The starting design is a 94-residue, mostly helical minibinder that sits against the hypervirulence associated protein TUDOR domain-containing protein of Pseudozyma flocculosa, spanning strands, loops and a short helix. Its structures, and every effect on binding described here, are computed rather than measured.

The target sequence, which may be one domain of the protein: MSTLMPSSTAGSIRSPPPFEPGDRVVFWTRLDGRVVKLEGLVIAVEDEQADVHTTLGQRSRVVQGVSFVNIVAWDQAIVLGFVSYH

The starting binder: SPEFEKQLKNLISSIGKDPKAYAKNAIKLFELLKNSPDALKEFQKRKGEVRKATEKLSPEEQLKNHQALVKARKKVPGVQQYWNIIKTPIIPAQ

In silico complex, binder last:
């Protein structure tokens, strides 16, 4: 079975997936034809995409199929200035 | 540090101008921060300057910068952990 799906449990010797369920992220998506920047929690990953749970206004929602290239880890987003915090 | 000041200034000046230049400058700054604990400490004090420049951009302009950085990091020698760099925090936990 290990030959069908390589295990990622070998630690950091091999590159782990860039995002996993539970990760706090900043991401970009389209809403009403406009690019918006949102914060959320990754809840699923597949095929270099993530489903991200976010709050938009006061509504909880899941944005499905966000490409990994449109996602940045929250801690990295702080360094790059994509997050407003103090 | 003159090198840190130069790299920070280069990054900030490119944020509003050219995503490719932004990406190159971000990579140079990251390499400095990874290799110099003193530079990292100084950056923690000055990261607000990067945020202020970035906040002036629309979400679409910010995304173009991020996508350029993601693309540029794929081409950097020794970046076998490309996804780790996107995810891995540079700032220590609180």

Binder helix 4 lays P59, Q62, L63 and H66 around target W28, with H66 also hydrogen bonding to the backbone of target V69 and I71. Beside it, binder helices 2 and 3 bring F30, F43, K47, R51 and T54 onto the target stretch from Q76 to Y85. The binder's C-terminal loop reaches target P16, P18, D23 and D75. This design is the first reference, and each variant is made from the reference and compared with it.

Engineered into the reference, E55P and L63M greatly loosen predicted binding. Methionine in helix 4 keeps the leucine's contacts with target W28 and N70 and adds V35, while binder E55 was only grazing target S84. However, the pose shifts and binder T54 loses its hydrogen bond to the target L80 backbone. Proline may distort helix 3, though the two substitutions cannot be separated.

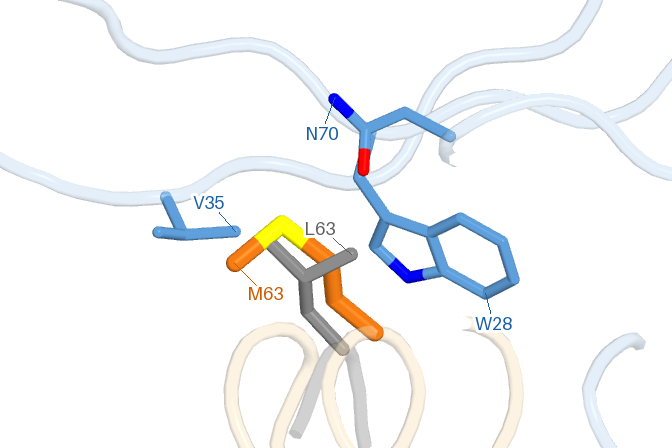
L63M with target W28, V35 and N70, showing the old side chain in gray, the new in orange and target residues in blue. The close-ups each come from a single predicted structure, whose polar contacts are dashed; some don't hold up in repeat predictions, and the text doesn't count them.

Variant P59A, modelled against the target, shows essentially no change in affinity. Alanine in helix 4 still rests on target V35 and V36, and the hydrogen bond to target W28 survives, presumably because it comes from the binder's backbone. The reference keeps its proline.

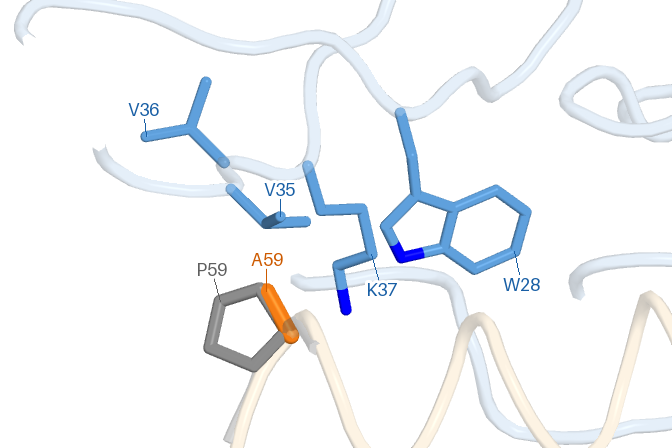
P59A with target W28, V35, V36 and K37.

With Q80V, the binder is expected to bind about as tightly. This helix 5 position trades a glancing contact with target S15 for one with Q76. The pose moves and binder K87 loses its salt bridge to target D23, which suggests that this pairing is dispensable.

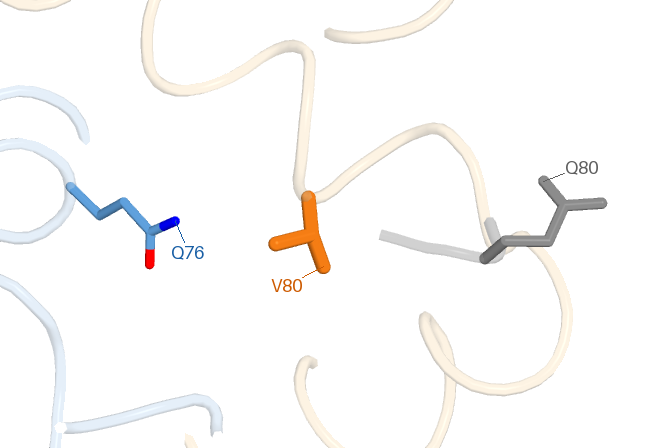
Q80V near target Q76, with the old binder laid onto the new pose.

Introducing R51D and Q81H preserves predicted binding. Arginine in helix 3 lay against target G81, whereas the shorter aspartate only skims G81 and I78, and histidine in helix 5 gives up a faint contact with target S15. A new hydrogen bond from binder K47 to the target I78 backbone may offset the losses.

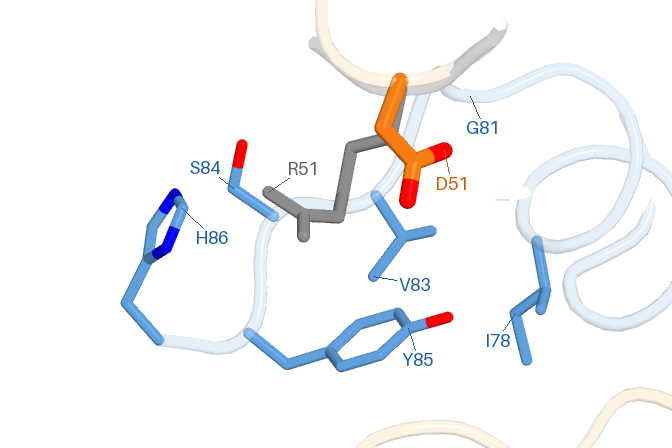
R51D with target I78, G81 and V83 through H86.

For L69Y, the computed result is a gain in affinity, and this variant becomes the reference. Leucine in helix 4 hardly reached target L80, and tyrosine merely brushes Q76, so its own contacts do not explain the gain. Elsewhere, binder L33 picks up target V79 and binder R51 picks up target S84, while binder H66 loses its hydrogen bond to target V69.

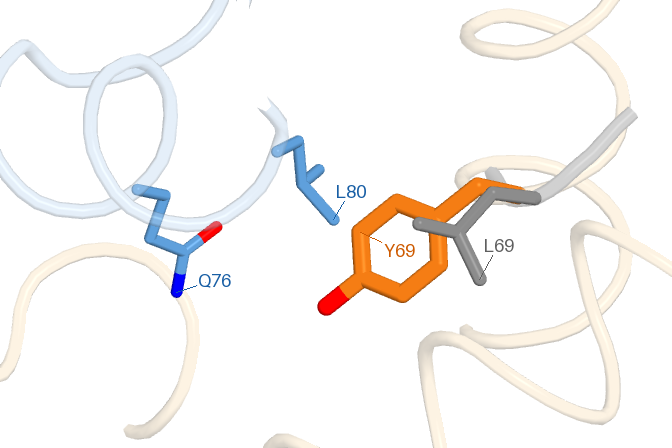
L69Y with target Q76 and L80.

With Q62K, the binder is expected to bind far less tightly. Glutamine in helix 4 lies against target W28 and F82 and hydrogen bonds to K37. Lysine would put a positive charge beside that target lysine and cannot accept a hydrogen bond. This is a plausible cause, but the variant's placement is too uncertain to read contacts from.

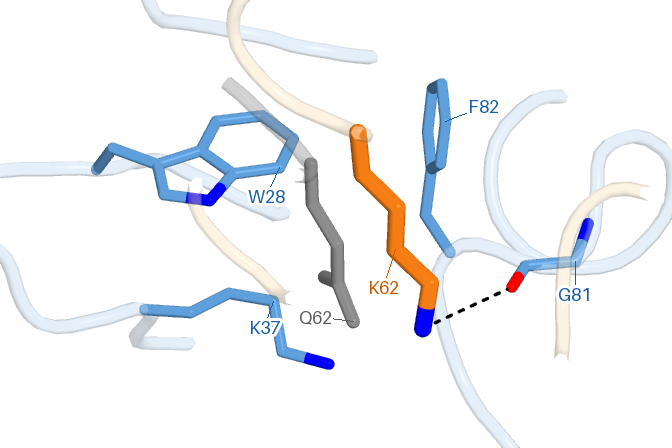
Q62K with target W28, K37, G81 and F82.

Built into the reference, F30S and L63V sharply weaken predicted binding. Phenylalanine in helix 2 covered target Q76, V79 and L80, and serine holds on to none of them. Valine in helix 4 keeps target W28 but loses N70, and the pose shifts. Both substitutions remove nonpolar surface, so either could be responsible.

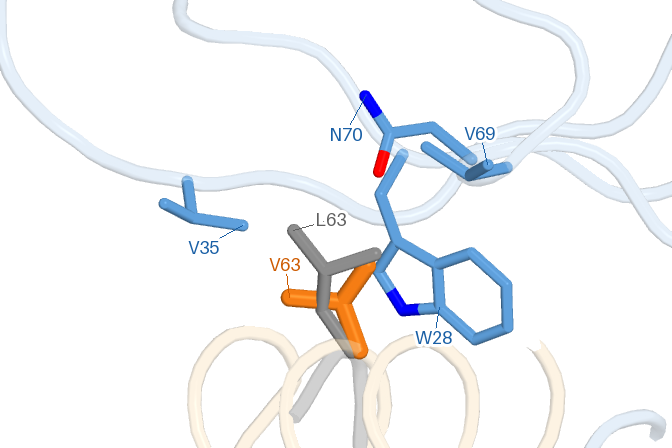
L63V with target W28, V35, V69 and N70.

The variant carrying F30G and H66Q shows a large loss in computed affinity. Glycine abandons the phenylalanine's patch on the target helix. Glutamine in helix 4 stays against target W28 and V72 but loses N70 and I71, including the backbone hydrogen bond. The binder also moves, and the cost cannot be divided between the two sites.

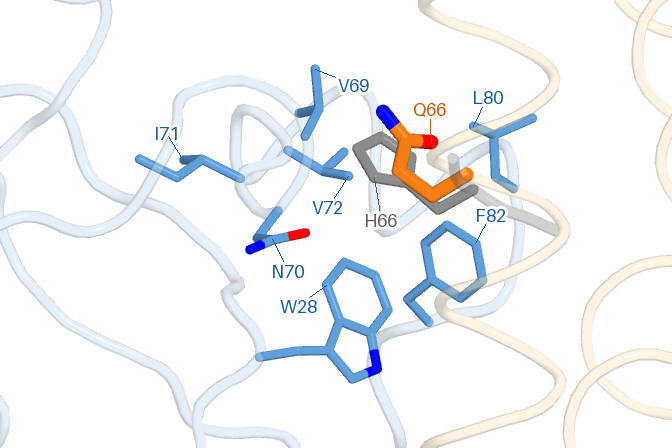
H66Q with target W28, V69 through V72, L80 and F82.

With Y69F, binding is expected to be about as tight. Where tyrosine brushed target Q76, phenylalanine settles against target L80. The hydroxyl therefore seems unnecessary in this setting, though the reference retains Y69.

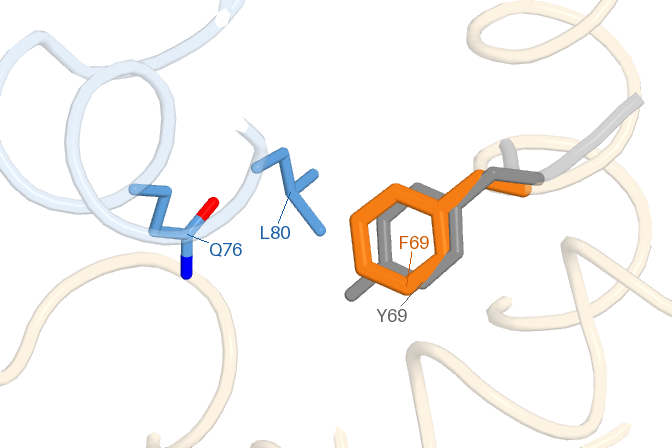
Y69F with target Q76 and L80.

Together, T54S and I85L loosen predicted binding by a wide margin. Threonine in helix 3 hydrogen bonds to the target L80 backbone and touches G81 and F82; serine keeps only G81, in a shifted pose. Binder loop position 85 has no lasting contact either way. I suspect the threonine methyl both packs and orients the hydroxyl, although T54S is not tested alone.

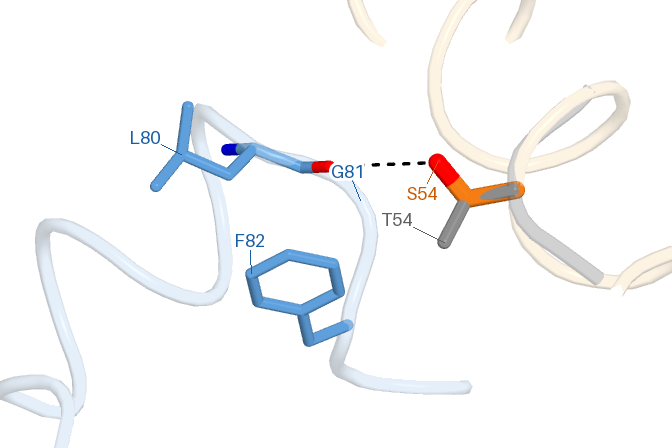
T54S with target L80, G81 and F82.

Pairing L11M with K47N gives a loss in modelled affinity. Lysine in helix 3 lay along target Y85, whereas the shorter asparagine just grazes V79. Methionine in helix 1 loses the leucine's marginal contact with target L80. As the pose shifts, binder F30 and L33 come off target V79, so some of the cost may be indirect.

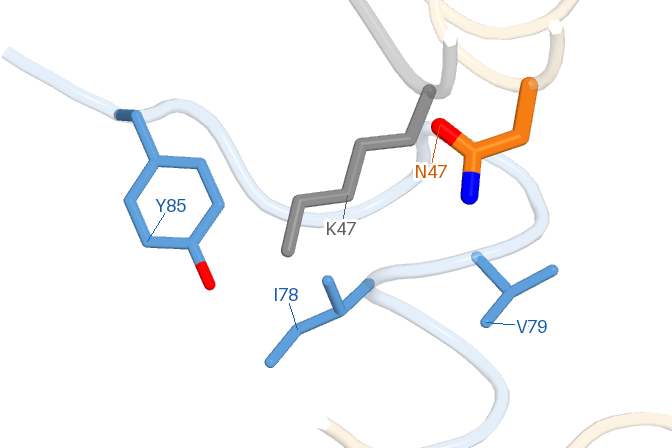
K47N with target I78, V79 and Y85.

With I91F, the binder is expected to hold about as tightly. The ring, in the C-terminal loop, keeps the isoleucine's contacts with target I78 and V79, and the residue adds packing and a backbone hydrogen bond to target D75. The contacts do not explain why this brings no benefit.

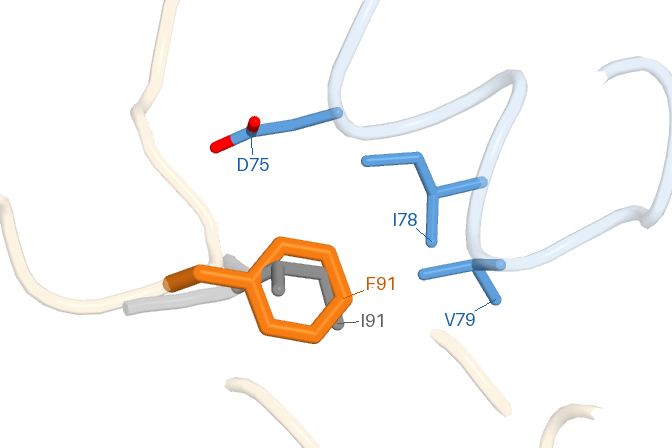
I91F with target D75, I78 and V79.

Placed in the reference, Y69H preserves predicted binding. Histidine lightly touches target L80 instead of Q76. Since tyrosine, phenylalanine and histidine fare alike, and tyrosine improves on leucine, a flat aromatic ring may matter more here than any particular contact.

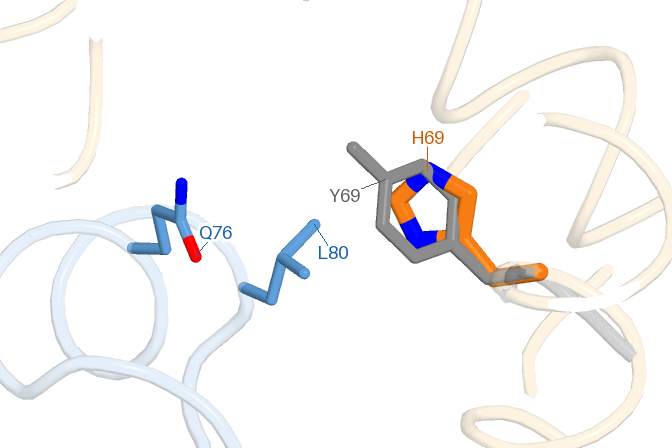
Y69H with target Q76 and L80.

Variant L63E suffers a large drop in computed affinity. Glutamate in helix 4 still meets target W28 and even forms a salt bridge with R30, but it loses N70. The likely reading is that an ion pair cannot repay the loss of leucine's fit and the cost of stripping water from a carboxylate beside the tryptophan.

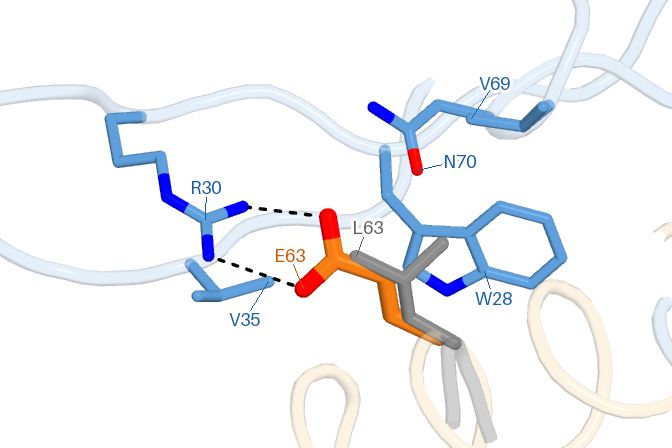
L63E with target W28, R30, V35, V69 and N70.

With K74F and I86V, binding is expected to stay much the same. Lysine in helix 4 only skirted target E48 and V69, and phenylalanine finds no steady partner. In the binder's loop, valine reaches target F19 where isoleucine had no stable contact. Both positions appear peripheral in this pose, and neither substitution is kept.

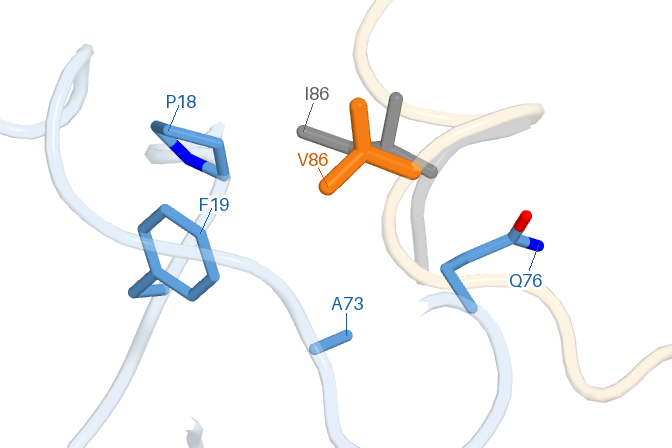
I86V with target P18, F19, A73 and Q76.

Engineered into the reference, H66N and W83K tighten predicted binding, and both are carried forward. Asparagine in helix 4 gives up packing against target N70 and I71 but keeps W28, V72 and the I71 backbone hydrogen bond, adding F82 and a hydrogen bond to the V69 backbone. In the binder's loop, lysine replaces a tryptophan that by now has no steady contact and forms a salt bridge with target D23. The pose shifts, and binder Y69 hydrogen bonds to target Q76 and rests on L80. A compact amide suits exposed backbone and a positive charge suits an aspartate, so either substitution, or both, could supply the gain.

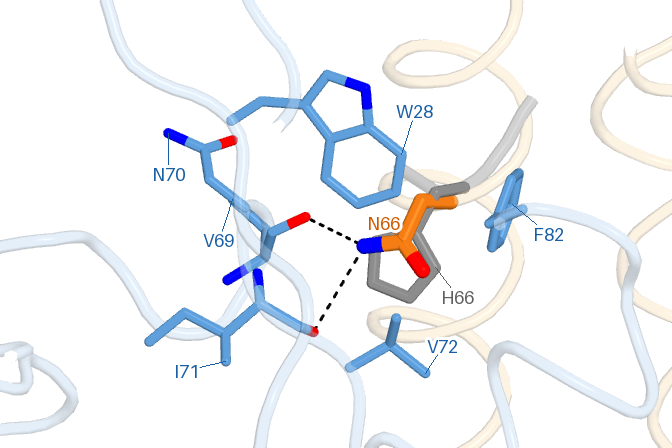
H66N with target W28, V69 through V72 and F82.

Variant V70F, modelled against the target, shows no real change in affinity. Valine in helix 4 touched only target V69, and phenylalanine extends to P18, F19 and F68 as well. Meanwhile binder K71 loses target V69 and binder Q80 loses target P18, so the ring may largely be taking over its neighbours' contacts.

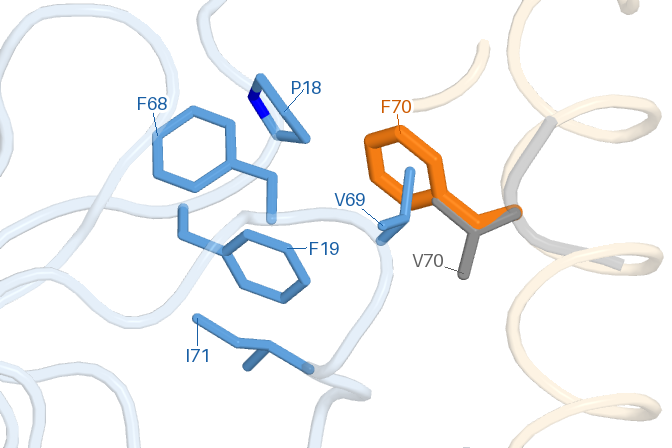
V70F with target P18, F19, F68, V69 and I71.

With F30W, the binder is expected to bind less tightly. Tryptophan in helix 2 keeps target Q76 and V79 but loses L80. Binder Y22 and L29 gain contacts, while binder V50 leaves target L80 and binder R51 no longer packs against target G81. The larger ring probably fits this junction less well.

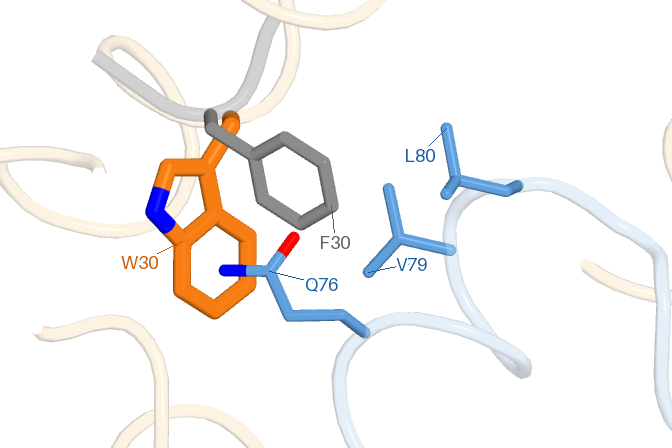
F30W with target Q76, V79 and L80.

The best design carries L69Y, H66N and W83K, and is predicted to bind far more tightly than the start, with a confidently modelled interface.

Its sequence: SPEFEKQLKNLISSIGKDPKAYAKNAIKLFELLKNSPDALKEFQKRKGEVRKATEKLSPEEQLKNNQAYVKARKKVPGVQQYKNIIKTPIIPAQ

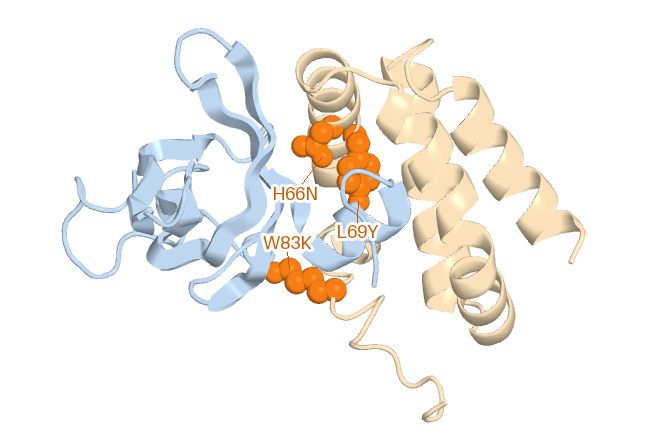
The whole final complex, with the target in pale blue, the binder in pale orange and the side chains that differ from the start as orange spheres.

The predictions favor a binder whose helix 4 fits closely around target W28 and pairs with the backbone of target V69 and I71. On the binder, that means a neutral glutamine at 62 facing target K37, a leucine at 63 spanning target W28 and N70, a compact hydrogen-bonding side chain at 66 and an aromatic ring at 69. The best combination seen puts asparagine at 66 together with lysine at 83, opposite target D23.

Against the target helix and the loop after it, the predictions favor phenylalanine at binder position 30, covering target Q76, V79 and L80. They also support keeping binder T54 for its hydrogen bond to the target backbone and binder K47 for its reach to target Y85, although that evidence comes from paired substitutions.

The changes to avoid in the binder are a positive charge at 62, a negative charge at 63 and a larger ring at 30, and probably also small residues at 30 or proline within helix 3. Binder positions 51, 59, 70, 74, 80, 81, 86 and 91 tolerate the substitutions tried, but added contacts there bring no predicted gain. What this target appears to want is side chains of matching size and polarity around W28 and along its short helix.